A lysine on one helix of 4-carboxymethyl-4-methylbutenolide mutase, from Pseudomonas reinekei, stood out at this binding site. The starting antibody Fv met its charge with an aspartate, its side chain with aromatic rings and its backbone with a hydrogen bond. Nothing here was measured: all structures and outcomes were computed.

Target sequence: MIRILYLLVKPESMSHEQFRKECVVHFQMSAGMPGLHKYEVRLVAGNPTDTHVPYLDVGRIDAIGECWFASEEQYQVYMESDIRKAWFEHGKYFIGQLKPFVTEELV

Starting Fv: VH: EVQLVQSGAEVKKPGASVKVSCKASGYTLTNFIIHWVRQAPGQGLEWIGYILPIAGTPTYRRKFQGRVTMTADTSTSTVYMELSSLRSEDTAVYYCARRGSKSFAFAYWGQGTLVTVSS VL: DVQVTQSPSSLSASVGDRVTITCRSSQSHKNYLGIEDLSWYLHKPGKAPQLLIYEASNRASGVPDRFSGSGSGTDFTLTISSLQPEDFATYYCQQDAYGQHTFGQGTKVEIK

The two are predicted to dock like this:
């Protein structure tokens, strides 16, 4: 299983309310996406409170997304699809910055 | 082949509304965003907004919010742009457009629809 | 709000001339995929715009080799290496910033 984690920062001009709506649209578009096994997106609700731990400051993150692919072949099916290309086109209207991570399951 | 075919020219009075259609063929409408662009006489090109046909959701340039409505009918592979409260400065050729396969740039355009607003 | 300014507004040239049109954006922008979405279009009266250049420097399908794009950041250039009779038209650059599209005011190229 190939898993790609995404950190999302909304455009500065976009309200959190509109960003939330666009995240829901983006999730709805993922239904039936060729080659995609699963897609999840979570809004960042804030930091854990009542701790004084000096956590690493990575700046504002507004959402965390994740894609699962069953194999490299399925990832290629996804990358070539017109529906995925429309999905990425939608992304440019509600994603200000994106940082992807290919992950490896340790445990 | 990809084609975008628009409805014919319209003549309207100030305060009226106009609805322009854009019928897509040669591809599946829900796989691509459709943009709308206009050109007033003696002016440059002006982007109006887009519709995302798979979700039926539009996004408009701020200048047009409140006056423009974009819709999609996937059963006929057609998108629509309606502009209300027309003014003389809305006289323009209106285009629908779609990105190409390799970029977000507008590789496919409708033939244009002349909308004339006159008293 | 991004402003996009083209220079010159018009020019006259002879067949075979090298033509240079510049596009200046009020701010640089890469989309969330790290791409500079700056495009060039050719537009003739009574016709739809025709895409010439995408992502600043890539020729669109079917566009002759005489058209080339260059630049990055805020300054971009369209070059026609040897002007042909069919190249008289108005040329537009377009910047896509956060899905908001802004066209330059256009450059009219007239053949002497």
């Amino acid at each position: 299983m190939i898993r790609i984690l995404y950190l999302l920062v909304k455009p500065e001009s976009m309200s959190h309310e509109q960003f939330r709506k666009e995240c829901v649209v983006h999730f709805q578009m993922s239904a039936g996406m060729p080659g995609l096994h699963k897609y999840e997106v979570r809004l960042v609700a804030g930091n854990p409170t009542d701790t004084h731990v000096p956590y690493l400051d990575v700046g504002r993150i507004d959402a965390i997304g994740e894609c699962w692919f069953a194999s490299e072949e399925q990832y290629q099916v996804y990358m070539e699809s017109d529906i995925r290309k429309a999905w990425f086109e939608h992304g440019k209207y509600f994603i200000g910055q994106l940082k992807p991570f290919v992950t490896e399951e340790l445990v | 082949e990809v084609q975008l075919v628009q409805s014919g020219a319209e003549v309207k009075k100030p305060g009226a509304s106009v609805k322009v259609s854009c019928k897509a063929s040669g591809y599946t409408l829900t796989n691509f965003i459709i943009h709308w662009v206009r050109q007033a006489p003696g002016q440059g090109l002006e982007w109006i907004g887009y519709i995302l046909p798979i979700a039926g959701t539009p996004t408009y340039r701020r200048k047009f919010q409140g006056r423009v409505t974009m819709t999609a009918d996937t059963s006929t592979s057609t998108v629509y742009m309606e502009l209300s409260s027309l003014r003389s400065e809305d006289t323009a050729v209106y285009y629908c457009a779609r990105r190409g396969s390799k970029s977000f740039a507008f590789a496919y355009w409708g033939q244009g629809t002349l909308v004339t607003v006159s008293s | 709000d991004v402003q996009v300014t083209q220079s010159p507004s018009s020019l006259s040239a002879s067949v075979g001339d090298r033509v240079t049109i510049t596009c200046r954006s009020s701010q640089s922008h890469k989309n969330y995929l790290g791409i500079e979405d700056l495009s060039w279009y050719l537009h003739k009266p009574g016709k739809a715009p025709q895409l010439l250049i995408y992502e600043a420097s890539n020729r669109a399908s079917g566009v002759p080799d005489r058209f080339s794009g260059s630049g990055s950041g805020t300054d971009f250039t369209l070059t026609i290496s040897s002007l042909q009779p069919e190249d008289f038209a108005t040329y537009y650059c377009q910047q896509d910033a956060y899905g908001q599209h802004t066209f330059g005011q256009g450059t009219k190229v007239e053949i002497k």

Binder residues carry HC (heavy chain) or LC (light chain), and residues without a prefix belong to the target, such as that lysine, Lys92. Numbering runs sequentially along each chain and follows no antibody scheme. The parent sequence is the best design at each point.

## Mutant 1: LC H101F

With LC H101F present, the binder's predicted hold on the target stayed about the same. This CDR-L3 histidine had hydrogen-bonded to Tyr93, whereas phenylalanine simply lay against it. Packing apparently made an adequate substitute, but the parent sequence was kept.

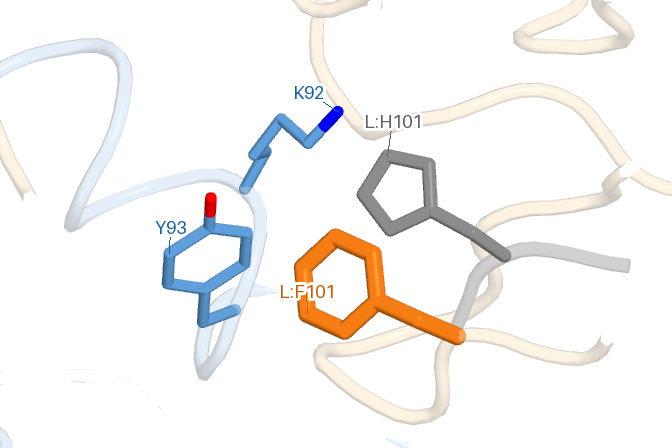
LC H101F beside Lys92 and Tyr93, with the old side chain gray, the new one orange and target residues blue. Here and below, any dashes link polar atoms that lie close in one sampled model; the text counts only contacts that most of the models share.

## Mutant 2: HC H35N, LC Y98L

The HC H35N, LC Y98L variant was predicted to bind worse and was dropped. In CDR-H1, HC His35 had hydrogen-bonded to Glu89 and Tyr93, while LC Tyr98 in CDR-L3 had rested against Pro11 and Gly96. Shorter side chains may not have reached these partners, but the mutant could not be placed reliably on the target.

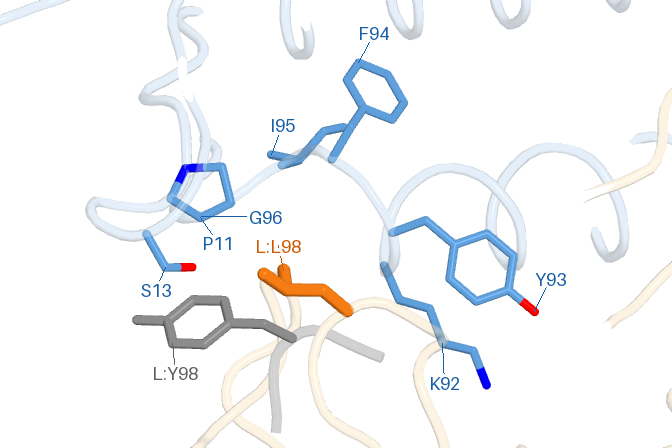
LC Y98L with target Pro11, Tyr93 and Gly96.

## Mutant 3: LC H101M

Compared with the parent sequence, LC H101M produced equivalent predicted binding and was not adopted. Like phenylalanine, methionine exchanged the hydrogen bond to Tyr93 for nonpolar contact. The position therefore seemed to need neither a ring nor a polar group.

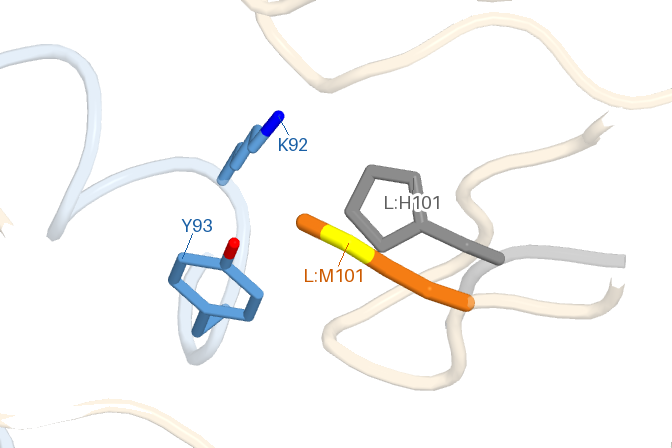
LC H101M beside target Lys92 and Tyr93.

## Mutant 4: HC R99V, LC Y32F

Predicted binding by the HC R99V, LC Y32F variant surpassed that of the parent sequence, and both changes were carried forward. In CDR-H3, valine gave up arginine's salt bridge to Glu89 and its contact with Lys85, but still touched Glu89. In CDR-L1, phenylalanine kept tyrosine's packing but lost its hydrogen bond to the Phe88 backbone. Lost contacts do not explain a gain. Arginine may have been costly to bury near the positive Lys85, though this pair could not separate the two effects.

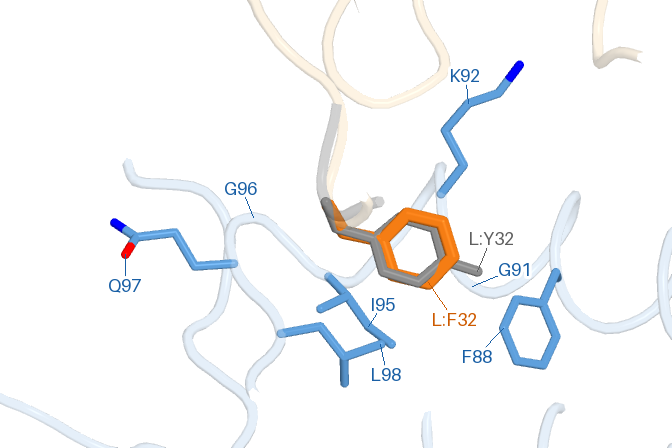
LC Y32F among target Phe88, Gly91, Lys92, Ile95 and Leu98.

## Mutant 5: LC D37W

With LC D37W present, the modelled hold loosened, and the change was discarded. The CDR-L1 aspartate had formed a salt bridge with Lys92. Tryptophan leaned on that lysine without balancing its charge, which probably accounted for the loss.

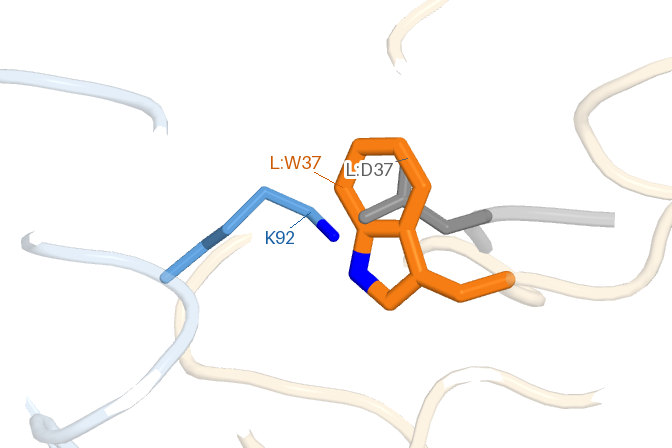
LC D37W beside target Lys92.

## Mutant 6: HC A55V

The HC A55V variant was predicted to bind far better and became the parent sequence. Alanine in CDR-H2 had touched Val25, whereas valine reached Gln28 and Met29, and neighbouring HC Ile54 gained contact with Ile83. The branched nonpolar side chain probably filled space against the helix, outweighing losses elsewhere that included the hydrogen bond from LC His101 to Tyr93.

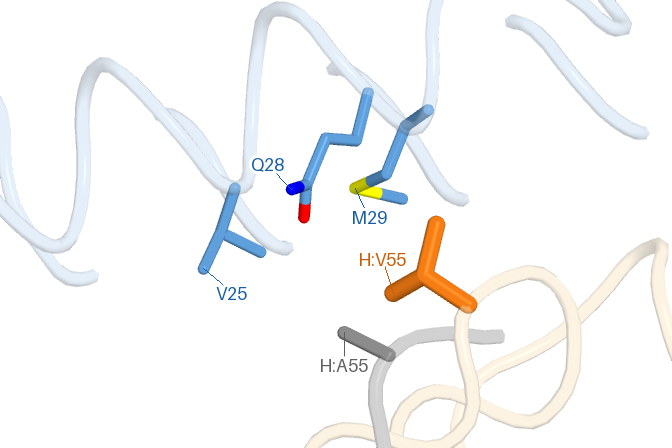
HC A55V with target Val25, Gln28 and Met29.

## Mutant 7: HC L52H, LC G99M

Together, HC L52H and LC G99M produced looser predicted binding than the parent sequence, and neither was kept. Leucine in CDR-H2 had lain against Met29 and His90. Histidine retained His90 but traded Met29 for Val25, and HC Ile54 lost Met29 too. In CDR-L3, methionine reached Met14, Glu22 and Tyr93, where glycine had only grazed Tyr93. Weaker nonpolar packing around Met29 was a plausible cause, but neither change was tested alone.

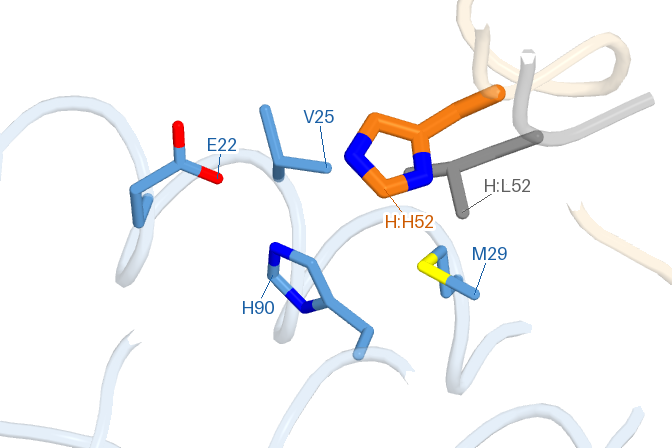
HC L52H with target Val25, Met29 and His90.

## Mutant 8: HC V99H

Computed binding by the HC V99H variant trailed far behind that of the parent sequence, so valine stayed. Valine had touched Glu89, but histidine lay against Lys85, and HC His35 lost its hydrogen bonds to Glu89 and Tyr93. The larger polar ring seemed to disturb its neighbours.

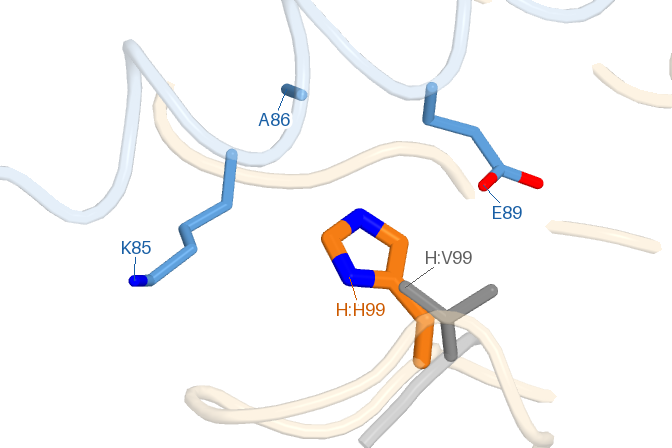
HC V99H with target Lys85, Ala86 and Glu89.

## Mutant 9: LC F32Y

With LC F32Y present, the predicted hold tightened, and the change was carried forward. Both rings contacted Gly91, Lys92, Ile95 and Leu98, but tyrosine also touched Phe88 and hydrogen-bonded to its backbone. The restored hydroxyl probably anchored the ring. This reversal also suggested that HC R99V had supplied the gain in mutant 4.

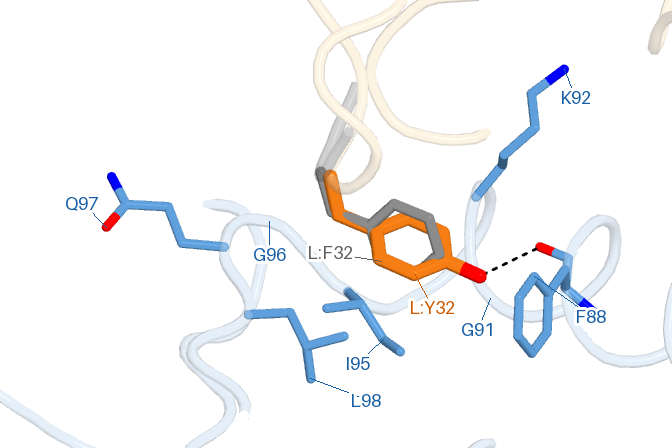
LC F32Y among target Phe88, Gly91, Lys92, Ile95 and Leu98.

## Mutant 10: HC V99H

Built on the updated parent sequence, the HC V99H variant was predicted to bind worse and was dropped. This time histidine replaced valine's packing with a hydrogen bond to Glu89. Both arginine and histidine could thus bond to that glutamate, yet valine appeared preferable, perhaps because burying a large polar group cost more than the bond returned.

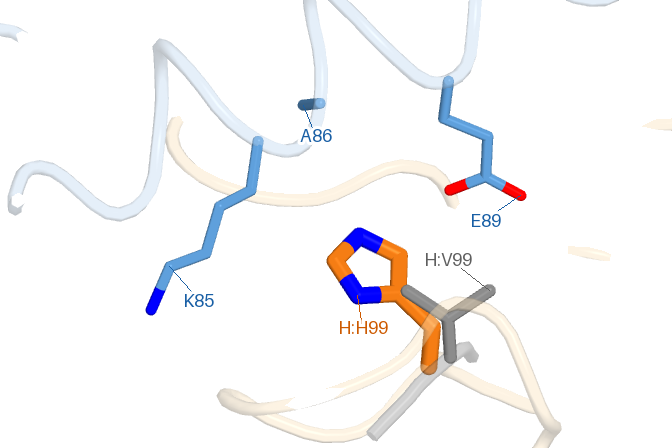
HC V99H beside target Lys85, Ala86 and Glu89.

## Mutant 11: HC S103G, LC A97Y

Compared with the parent sequence, HC S103G with LC A97Y produced slightly tighter predicted binding, and both were kept. Glycine in CDR-H3 preserved serine's backbone hydrogen bond to Lys85, and adjacent HC Phe104 gained contact with that lysine. In CDR-L3, neither alanine nor tyrosine engaged the target consistently. A subtle adjustment of either loop could have been responsible.

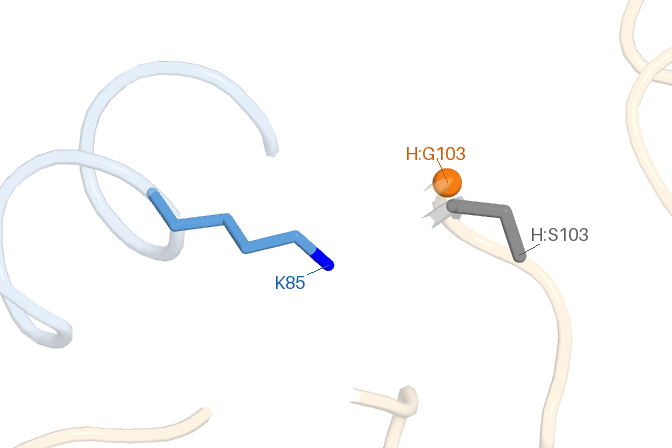
HC S103G beside target Lys85.

## Mutant 12: HC I54L

Predicted binding by the HC I54L variant resembled that of the parent sequence, which was retained. Both isomers at this CDR-H2 position touched Met29 and Ile83, suggesting that the patch was indifferent to where the side chain branched.

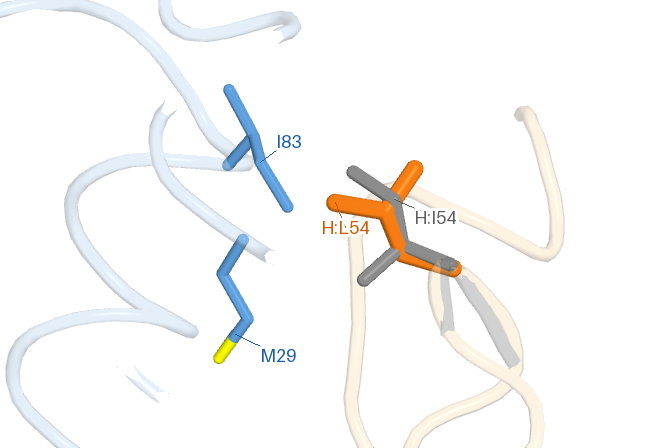
HC I54L with target Met29 and Ile83.

## Mutant 13: HC G100E, LC G99F

With HC G100E and LC G99F present, the computed hold loosened greatly, and both were discarded. HC Gly100 in CDR-H3 had bonded through its backbone to Lys85, while LC Gly99 had only brushed Lys92 and Tyr93. No dependable arrangement of the mutant complex emerged. Glycine permits tight turns and close approaches, so either replacement might have distorted a loop.

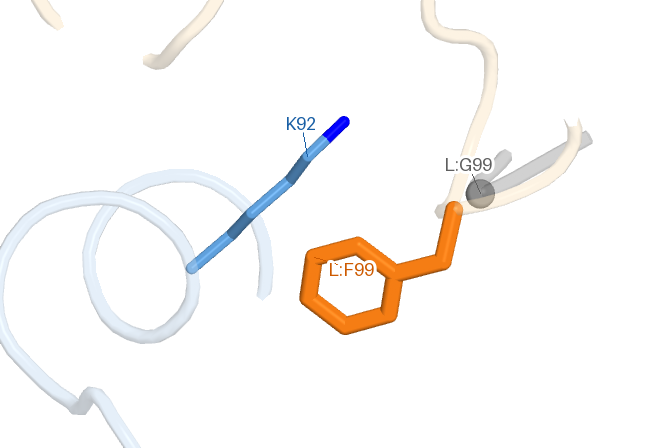
LC G99F near target Lys92, with the old binder laid onto the new pose.

## Mutant 14: LC Y32M, LC G99Y

The LC Y32M, LC G99Y variant was predicted to bind about as well and was not adopted. Methionine kept the packing partners of LC Tyr32 but lost the hydrogen bond to the Phe88 backbone. LC Tyr99 reached well beyond glycine, touching Met14 and Tyr93 and hydrogen-bonding to Glu22. A loss and a gain may have cancelled.

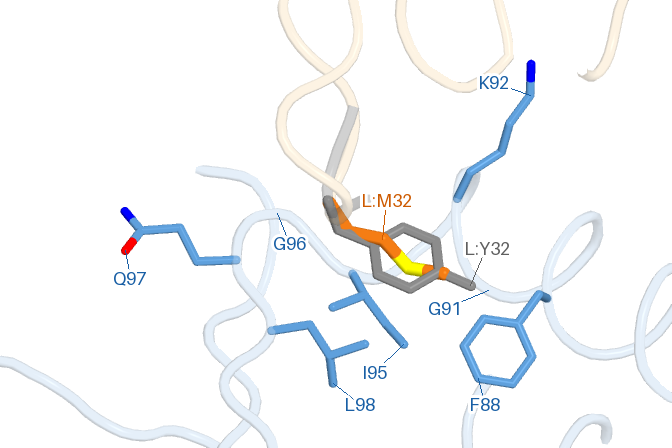
LC Y32M among target Phe88, Gly91, Lys92, Ile95 and Leu98.

## Mutant 15: HC G100W, LC N31Q

Together, HC G100W and LC N31Q produced far looser predicted binding than the parent sequence, which stood. Tryptophan made no lasting contact, and the backbone bonds to Lys85 from HC positions 100 and 103 disappeared. In CDR-L1, glutamine skimmed Lys92 just as asparagine had. Taken with mutant 13, this pointed to a need for HC Gly100, although it was never replaced alone.

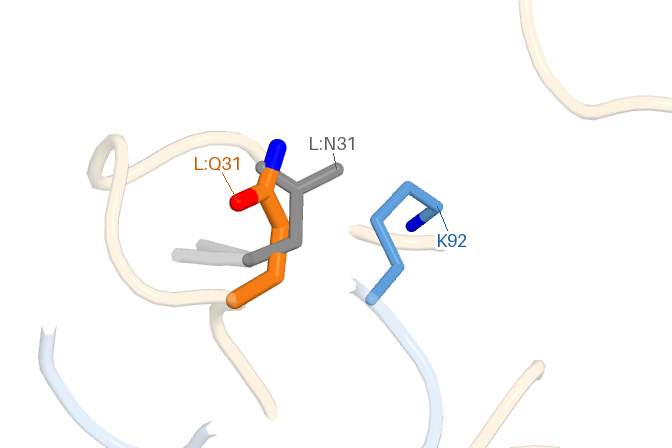
LC N31Q beside target Lys92.

## Mutant 16: HC I33N, HC Y50F

Modelled binding by the HC I33N, HC Y50F variant resembled that of the parent sequence, and neither change was kept. Isoleucine in CDR-H1 had rested against Glu89, whereas asparagine hydrogen-bonded to it and to the Ala86 backbone. In CDR-H2, phenylalanine lost tyrosine's faint contact with His90 and Tyr93. The new bonds may only have repaid the cost of stripping water from the amide.

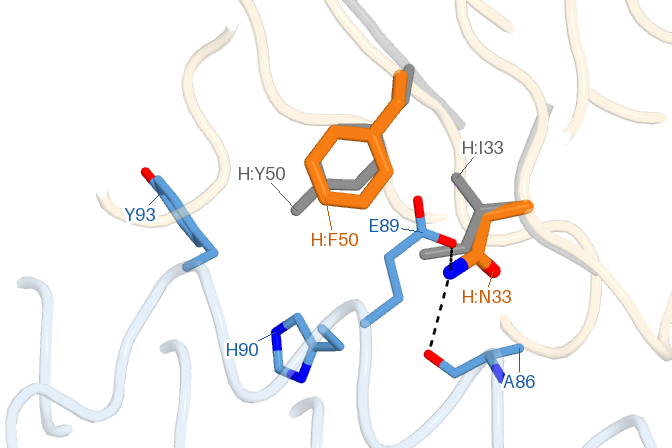
HC I33N and HC Y50F with target Ala86, Glu89, His90 and Tyr93.

## Mutant 17: HC I33Y, LC G99I

With HC I33Y and LC G99I present, the predicted hold loosened, and the pair was dropped. HC Tyr33 extended past Glu89 to His90 and Tyr93, and LC Ile99 met Tyr93 more fully than glycine had. However, HC Leu52 lost His90 and HC Ile54 lost Met29. The added bulk may have displaced CDR-H2.

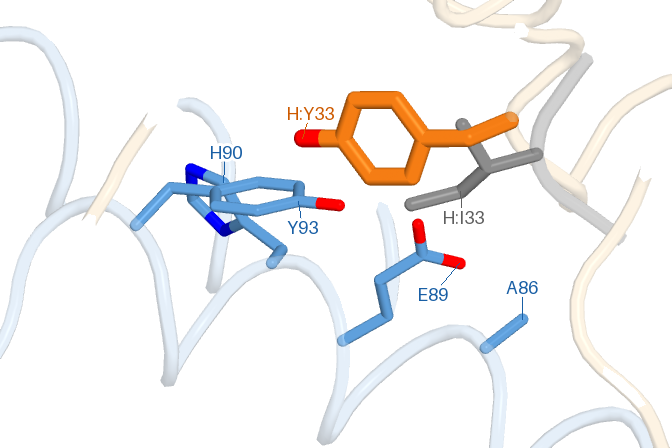
HC I33Y with target Glu89, His90 and Tyr93.

## Mutant 18: HC F32R, LC G99Y

The HC F32R, LC G99Y variant was predicted to bind about as well, leaving the parent sequence in place. In CDR-H1, arginine turned phenylalanine's contact with Asp82 into a salt bridge, but brought positive charge close to Lys85. LC Tyr99 again reached Met14, Glu22 and Tyr93. Repulsion, and the lost bond from HC Gly103 to Lys85, may have offset these gains.

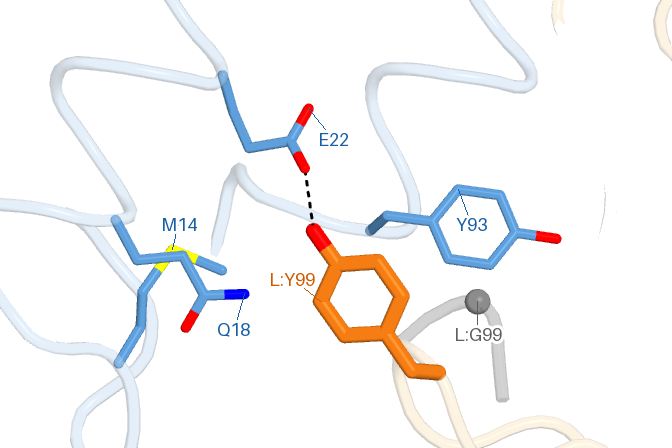
LC G99Y with target Met14, Glu22 and Tyr93, with the old binder laid onto the new pose.

## The final design

Mutant 11 was the best overall, with predicted binding far better than that of the starting Fv. It carried HC A55V, HC R99V, HC S103G and LC A97Y, and its interface was modelled with confidence.

Final Fv: VH: EVQLVQSGAEVKKPGASVKVSCKASGYTLTNFIIHWVRQAPGQGLEWIGYILPIVGTPTYRRKFQGRVTMTADTSTSTVYMELSSLRSEDTAVYYCARVGSKGFAFAYWGQGTLVTVSS VL: DVQVTQSPSSLSASVGDRVTITCRSSQSHKNYLGIEDLSWYLHKPGKAPQLLIYEASNRASGVPDRFSGSGSGTDFTLTISSLQPEDFATYYCQQDYYGQHTFGQGTKVEIK

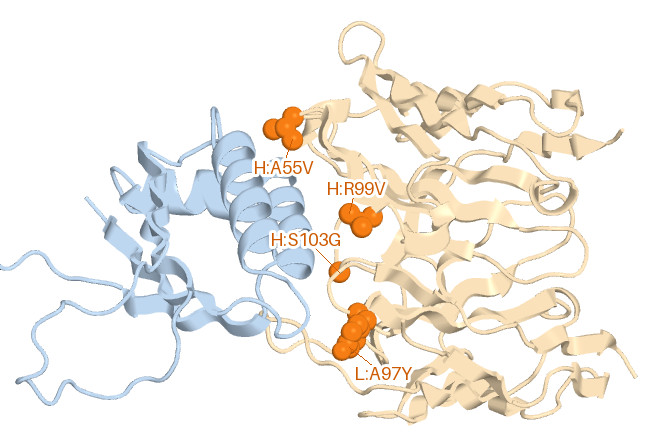
The whole final complex, with the target pale blue, the binder pale orange and side chains that differ from the start as orange spheres.

## What the target asked of a binder

Around Gln28, Met29 and Ile83, the predictions favored medium-sized aliphatic side chains: HC Leu52, isoleucine or leucine at HC 54, and especially HC Val55. Near Glu89 they favored compact HC Val99, with HC His35 supplying a hydrogen bond. Lys85 was held by the backbone of HC Gly100 and HC Gly103, while HC Phe104 lay along the helix.

Around Lys92, the favored arrangement combined negative charge from LC Asp37 and LC Asp96 with LC Tyr32, whose hydroxyl reached the Phe88 backbone. LC Tyr98 covered Pro11, and LC 101 tolerated histidine, phenylalanine or methionine.

The predictions argued against large polar residues at HC 99 and against trading LC Asp37 for a bulky neutral ring. Less certainly, because the changes came in pairs, they argued against replacing HC Gly100, putting a polar residue at HC 52, enlarging HC 33, or shortening HC His35 and LC Tyr98. Added contacts were a poor guide on their own, particularly when existing packing was lost alongside them.